Target, osmotically-inducible lipoprotein E from Enterobacterales: MRYTPFIIVPLLSACSFSFMKFDNDPLVQATYATNATKSSVIAAGGKPDSEMNVPEINGTCINYTLKKDAETMPFYVAFDENGNRKHYGYISCQQARAKGVFSQ

Starting minibinder, 78 residues: HPLSEAEILAAAIREFLKKHGDKNKKVKKALSKYKESELESMSDEEADELAQDLLADFNPEQQQEFMKLLKKLEKENQ

In silico complex, binder last:
Amino acid sequence: MRYTPFIIVPLLSACSFSFMKFDNDPLVQATYATNATKSSVIAAGGKPDSEMNVPEINGTCINYTLKKDAETMPFYVAFDENGNRKHYGYISCQQARAKGVFSQ
Amino acid sequence: HPLSEAEILAAAIREFLKKHGDKNKKVKKALSKYKESELESMSDEEADELAQDLLADFNPEQQQEFMKLLKKLEKENQ
């Protein structure tokens, strides 16, 4: 008969966004560089998990899985036909395509 | 008084709109749809996911600026 409408709402505490811990990852830092290229990103991050064509920019998109401690985070980098970085984010290439990132 | 991730995100959106909204129609359009009261009522997990999705909508220069702003606000929150 009794219910407890006072389910505990967690108290606010100091927090950090999950992707922030990967900010110092060499792959991420190489991707942040103003003149980032496919070769410089792969030199920093090694072999991508996968790659797909991105006809919208006449280019490619590579997927990585960032790892730190026991946590993982998807990370994609997209390049134009000249190998210049055009997009990146903490999602997969497939998710970026689904969001319309490459058709902007 | 520490802020939640949702409150930090709301503050970052407000500052980014203030700085760029008049000069950049894409930024204004992307960020203007978020009502502050709705943002601040989100869980930390929802705010984290929204921040990831929002970053994916920015070009690289905007992404770096927004990341820097989030980091600044997190540091000030300590």
């Amino acid at each position: 008969m009794r219910y407890t409408p006072f389910i505990i709402v967690p108290l606010l505490s100091a927090c950090s966004f999950s992707f922030m811990k990967f900010d110092n990852d060499p792959l991420v830092q190489a991707t942040y560089a103003t003149n980032a290229t496919k070769s410089s990103v792969i030199a920093a991050g090694g072999k991508p998990d996968s790659e797909m064509n991105v006809p919208e920019i006449n280019g490619t998109c590579i997927n990585y899985t960032l790892k730190k401690d026991a946590e993982t985070m998807p990370f994609y980098v997209a390049f134009d036909e000249n190998g210049n970085r055009k997009h990146y984010g903490y999602i997969s290439c497939q998710q970026a395509r689904a969001k319309g990132v490459f058709s902007q | 008084h520490p802020l939640s991730e949702a409150e930090i995100l709301a503050a970052a959106i407000r500052e980014f709109l203030k700085k760029h909204g008049d000069k950049n129609k894409k930024v204004k359009k992307a960020l203007s749809k978020y009502k502050e009261s709705e943002l601040e009522s989100m869980s930390d997990e929802e705010a984290d996911e929204l921040a990831q999705d929002l970053l994916a909508d920015f070009n690289p220069e905007q992404q770096q600026e927004f990341m820097k702003l989030l980091k600044k606000l997190e540091k000030e929150n300590q």

Binder helices 1, 4 and 5 surround a target loop running from C15 to F19, with the aromatic rings of F17 and F19. Helices 4 and 5 also reach target M20, D23, Y32, Y88, I91 and K99. All structures and binding effects here come from computation, not from laboratory measurement. Each variant mutates the baseline, the best binder so far, and is compared with it.

## Variant 1

Q: Binder L3, in a loop, and E7, in helix 1, have no steady target contact. What follows from L to E at position 3 and E to H at position 7?

A: The score is about level, and the baseline stays. E3 only grazes target C15 and H7 makes no lasting contact, which probably explains the indifference.

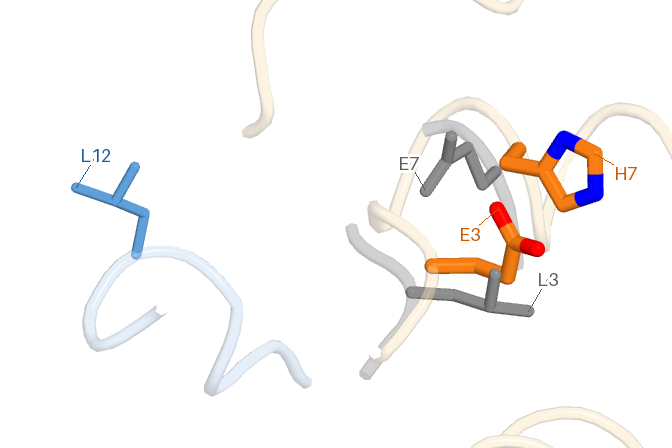
L to E at position 3 and E to H at position 7 near target L12, with old side chains gray, new ones orange and target residues blue. Here and below, any dashes link polar atoms that lie close in one sampled model; the text follows the consensus of the predictions, so the two can differ.

## Variant 2

Q: In binder helix 4, D48 packs against target F17 and S18 and hydrogen-bonds to the S18 side chain and backbone. Q52 bonds to S18 too and touches target F19. What about D to K at position 48 with Q to L at position 52?

A: The pair is computed to be unfavorable and is dropped. K48 touches target F17 and bonds to the S16 backbone, while L52 meets target F19 and Y90. Neither bonds to S18, a plausible cost.

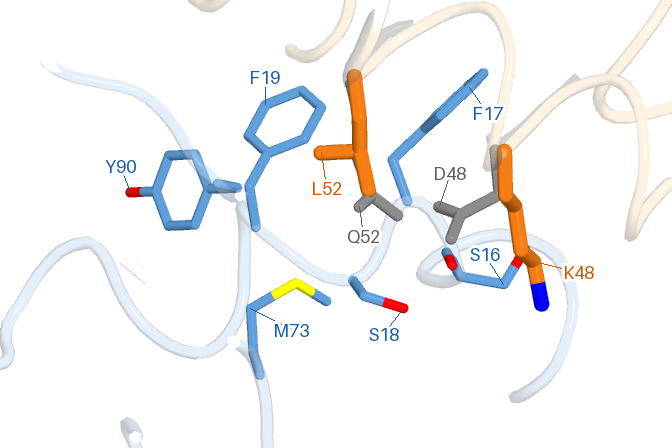
D to K at position 48 and Q to L at position 52, with target S16, F17, S18, F19 and Y90.

## Variant 3

Q: Binder A56, also in helix 4, rests on target I91. How does A to V at position 56 fare with D to H at position 48 and Q to V at position 52, the two partners of target S18?

A: This is a large predicted loss, so the baseline stands. H48 keeps both bonds to target S18, V52 touches only F19, and V56 adds target V101. Binder I8 and E74 stop packing against target F17, so the new shapes may shift the fit.

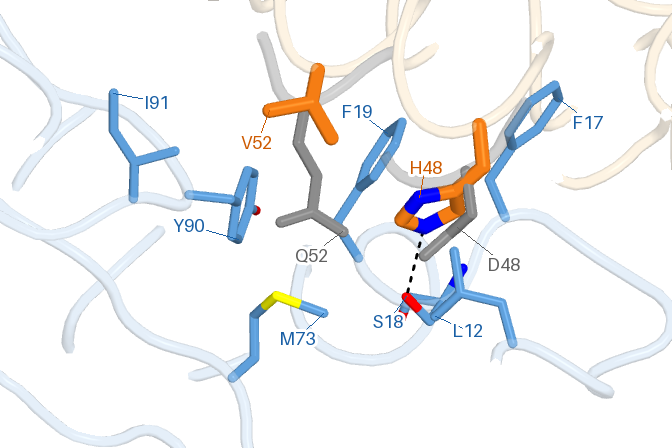
D to H at position 48 and Q to V at position 52, with target F17, S18 and F19.

## Variant 4

Q: Binder loop residue S4 has no steady contact, and L9 in helix 1 touches target F17. E74 in helix 5 touches target S16 and F17 and bonds to the F17 backbone. What of S to F at position 4, L to R at position 9 and E to D at position 74?

A: The variant is inferior by the score and is discarded. F4 stays clear of the target, R9 meets S16 and F17, and D74 only bonds to S16. Binder E5, I8 and D74 no longer cover target F17, which may outweigh a new contact from binder I13.

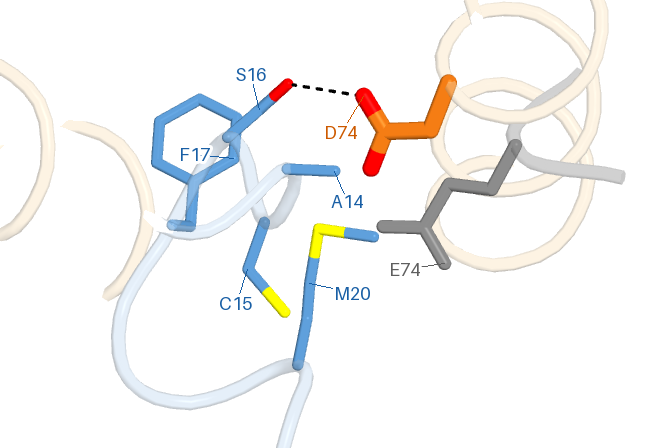
E to D at position 74, with target S16 and F17.

## Variant 5

Q: What happens with E to V at position 74 alone, where the glutamate bonds to the target F17 backbone?

A: The prediction is essentially unchanged, and so is the baseline. V74 packs against target S16, F17 and M20, perhaps trading the hydrogen bond evenly for nonpolar contact.

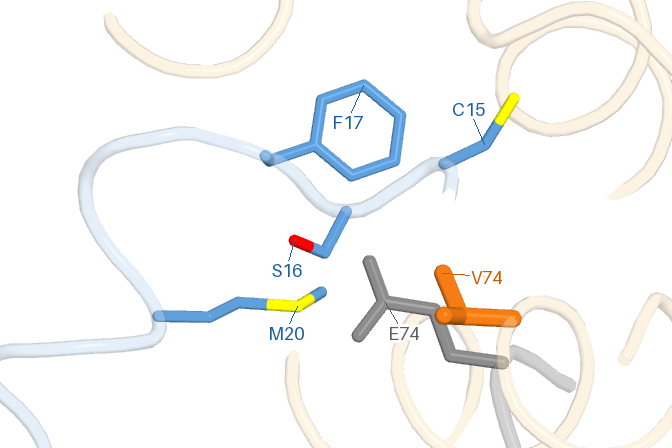
E to V at position 74, with target S16, F17 and M20.

## Variant 6

Q: Binder L3 and S4 lack steady contacts, while L9 lies against target F17. What comes of L to F at position 3, S to D at position 4 and L to G at position 9?

A: The set is computed to be strongly unfavorable and is rejected. No reliable bound structure emerges. Glycine could strip cover from target F17 and loosen helix 1, but that is conjecture.

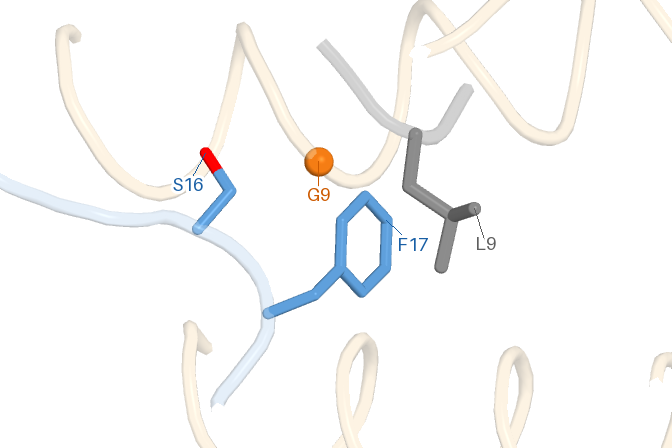
L to G at position 9, with target S16 and F17.

## Variant 7

Q: Binder E5 in helix 1 touches target C15, S16 and F17; L70 in helix 5 touches target F17, F19 and M20. What do E to R at position 5 and L to H at position 70 bring?

A: A large predicted loss leaves the baseline in place. The binder cannot be positioned with confidence. Polar histidine may suit the greasy patch poorly, though arginine could also be responsible.

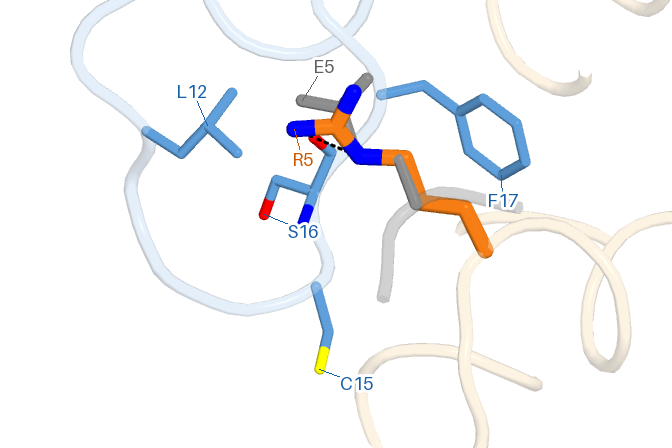
E to R at position 5, with target C15, S16 and F17.

## Variant 8

Q: Binder E7 has no steady contact, D48 bonds to target S18, and Q63 in helix 5 touches target Y88 and bonds to its backbone. How about E to F at position 7, D to Y at position 48 and Q to I at position 63?

A: Far inferior by the score, this variant is set aside. Its docking is too uncertain to read contacts from, although tyrosine might crowd target S18.

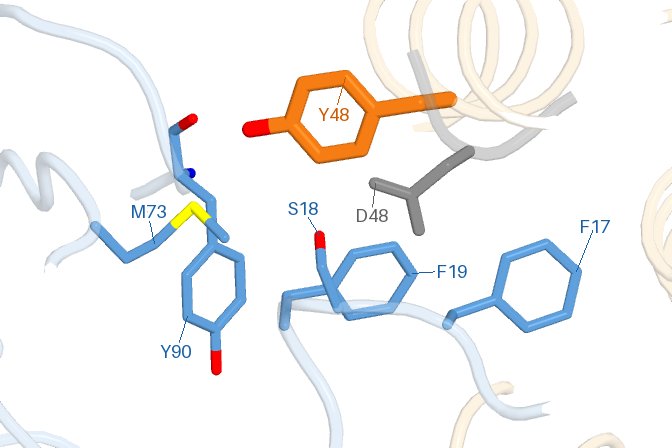
D to Y at position 48, overlaid on the baseline's pose, with target F17, S18 and F19.

## Variant 9

Q: Binder A6 in helix 1 has no steady contact, Q52 meets target S18 and F19, and E74 meets target S16 and F17. What results from A to G at position 6, Q to R at position 52 and E to V at position 74?

A: A predicted gain makes this the new baseline. G6 stays out of contact, and V74, neutral earlier, again reaches target M20. R52 spans target F19, M73 and Y90 and bonds to the Y90 backbone. Its long reach is a likely contributor, though it is not tested alone.

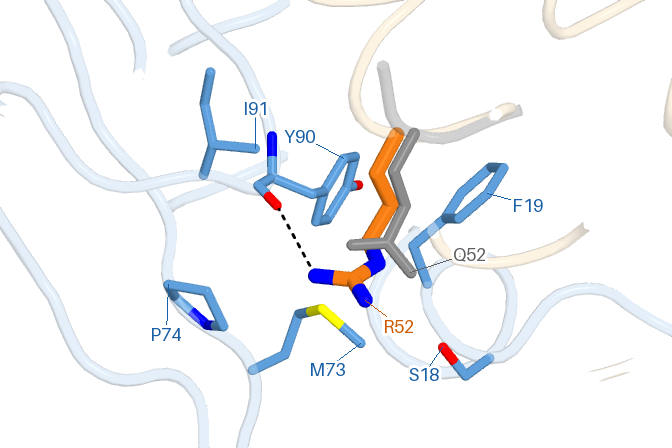
Q to R at position 52, with target F19, M73 and Y90.

## Variant 10

Q: Binder E5 lies along target C15, S16 and F17. What does E to L at position 5 do?

A: It is computed to be favorable and joins the baseline. L5 touches the same residues, so a nonpolar side chain probably suits this uncharged stretch better. Elsewhere, binder D53 gains a salt bridge to target K99, while binder L70 loses contact with target F19 and M20.

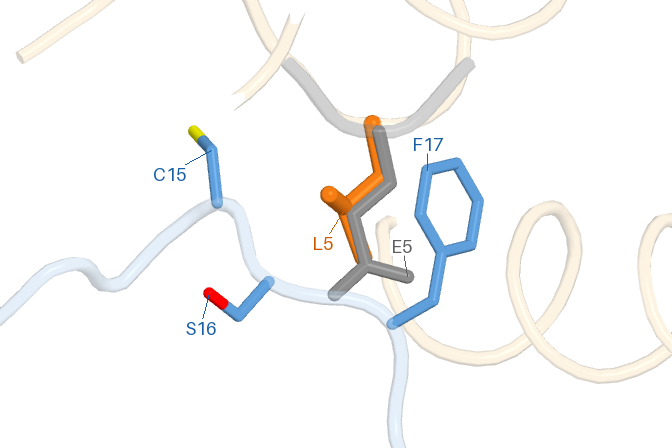
E to L at position 5, with target C15, S16 and F17.

## Variant 11

Q: Binder L3 now grazes target C15, D57 in helix 4 forms a salt bridge with target K99, and Q63 bonds to the target Y88 backbone. What about L to M at position 3, D to L at position 57 and Q to P at position 63?

A: The trio is superior by the score and becomes the baseline. M3 has no steady contact, L57 meets target V101, and P63 rests on Y88. Binder K26 gains bonds to the backbone of target V101 and S103. These contacts may repay the lost polar ones, and proline often suits a helix's start, but the credit cannot be divided.

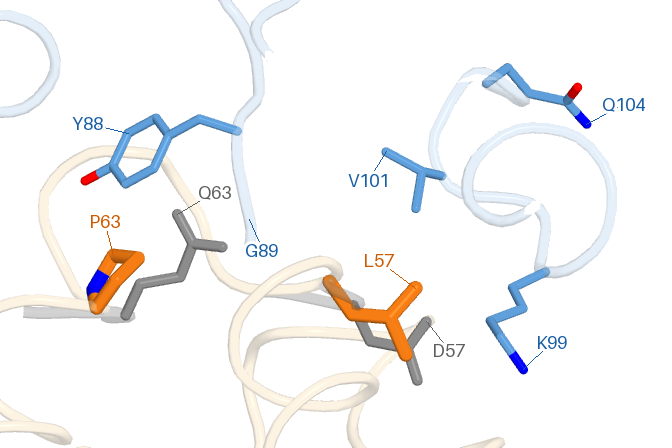
D to L at position 57 and Q to P at position 63, with target Y88, K99 and V101.

## Variant 12

Q: Binder A47 in helix 4 brushes target F17, D48 bonds to target S18, and Q64 in helix 5 touches target Y32. What follows from A to G at position 47, D to Y at position 48 and Q to F at position 64?

A: The predicted loss is large, and none is kept. G47 and F64 retain the old contacts. Y48 touches target F17, S18 and F19 but loses the S18 backbone bond, and binder R52 leaves target M73. Crowding, or a helix weakened by glycine, could be the cause.

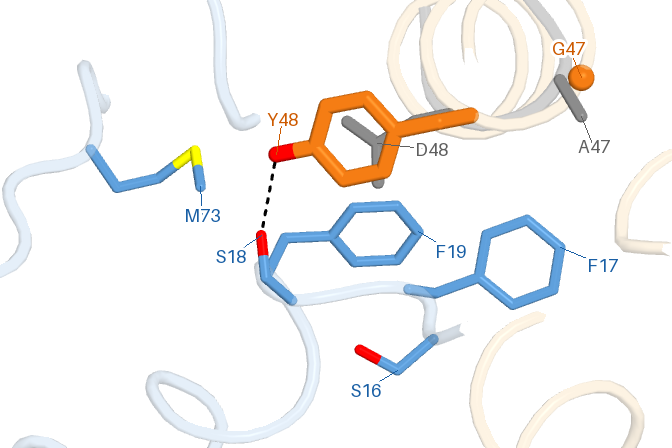
D to Y at position 48 and A to G at position 47, with target F17, S18 and F19.

## Variant 13

Q: Binder D22 sits in a loop without steady target contact. What is the effect of D to G at position 22?

A: The score hardly moves, and the baseline holds. G22 is likewise out of contact, so the interface probably feels little.

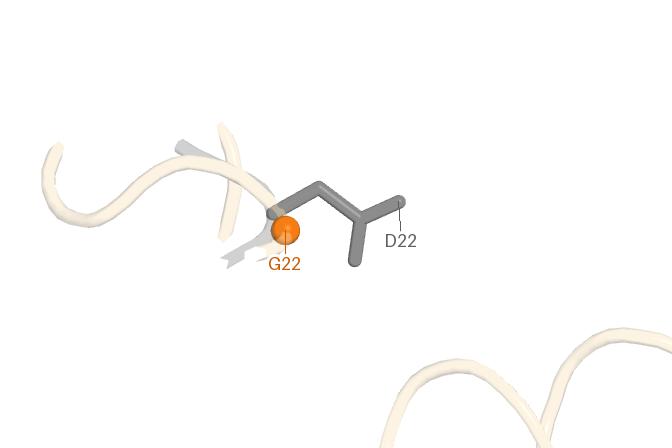
D to G at position 22, with no target residue close enough to draw.

## Variant 14

Q: Binder K35 is another loop residue without steady contact. How does K to S at position 35 fare?

A: It is computed to be neutral and is not adopted. Binder L70 regains target M20, but S35 itself seems too remote to matter.

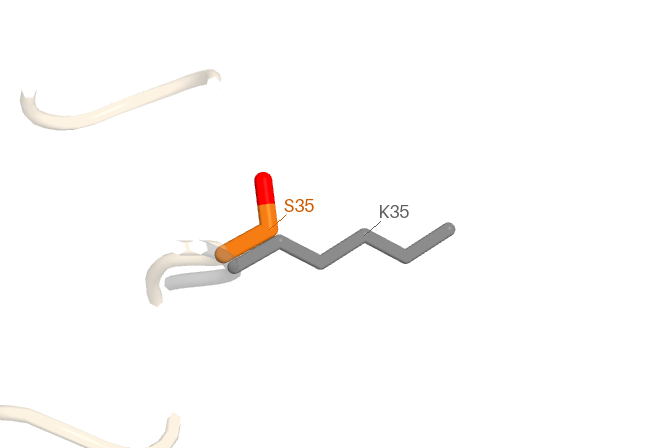
K to S at position 35, with no target residue near enough to show.

## Variant 15

Q: Binder D48 bonds to target S18, and K71 in helix 5 touches target M20 and forms a salt bridge with target D23. What comes of D to V at position 48 and K to M at position 71?

A: The pair is inferior by the score and is left behind. V48 touches target F17 and F19, and M71 touches M20 and D23. Neither can supply the former polar bonds, the likely cost.

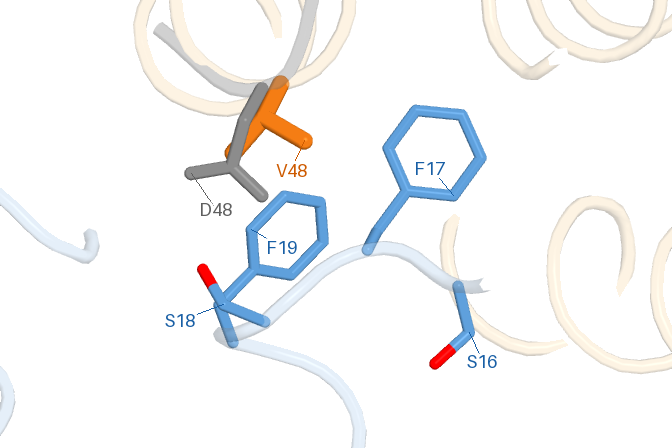
D to V at position 48, with target F17, S18 and F19.

## Variant 16

Q: Binder loop residues D22 and F58 have no steady target contact. What about D to G at position 22 with F to M at position 58?

A: This is a predicted gain, and both enter the baseline. Neither new residue holds a target contact. Since G22 alone is neutral, M58 or the pairing probably matters, for reasons the contacts do not reveal.

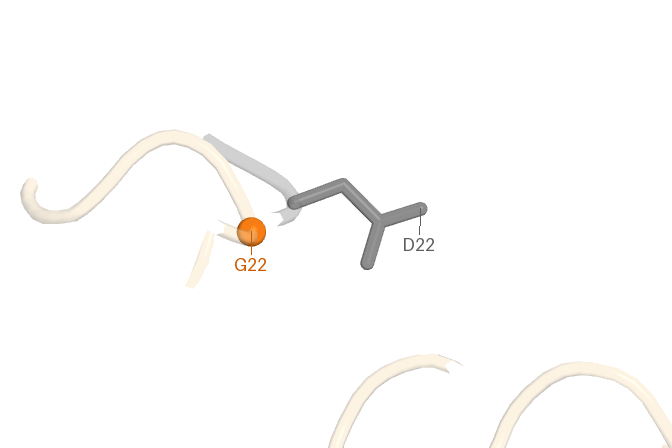
D to G at position 22, with no target residue within drawing range.

## What the target wants

The best design combines variants 9, 10, 11 and 16. It is far superior to the start by the score, with a confidently predicted interface.

Final sequence: HPMSLGEILAAAIREFLKKHGGKNKKVKKALSKYKESELESMSDEEADELARDLLALMNPEQPQEFMKLLKKLVKENQ

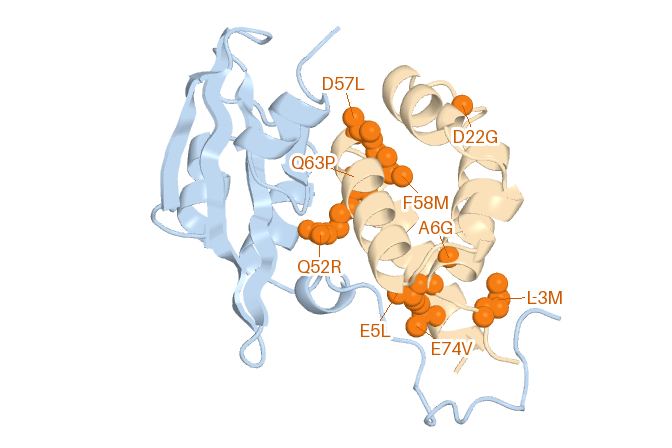
The final complex, with the target pale blue, the binder pale orange and side chains that differ from the start as orange spheres.

The predictions favor nonpolar cover for target F17, F19 and M20, supplied by binder L5, I8, L9, A51, L55, M67, L70 and V74. Leucine at position 5 has the clearest individual support, while position 74 accepts glutamate or valine.

They also favor keeping binder D48 against target S18 and binder K71 against target D23. Every variant replacing D48 is a predicted loss, although each carries other mutations. Further along the site, the favored design has a long arginine at position 52 reaching target M73 and Y90, leucine at 57 on target V101, and proline at 63 on target Y88. Binder D53 pairs with target K99, and binder K26 bonds to nearby target backbone.

The combinations to avoid, by these predictions, are those that replace D48, put leucine or valine at 52, put arginine or glycine at 9, or pair arginine at 5 with histidine at 70.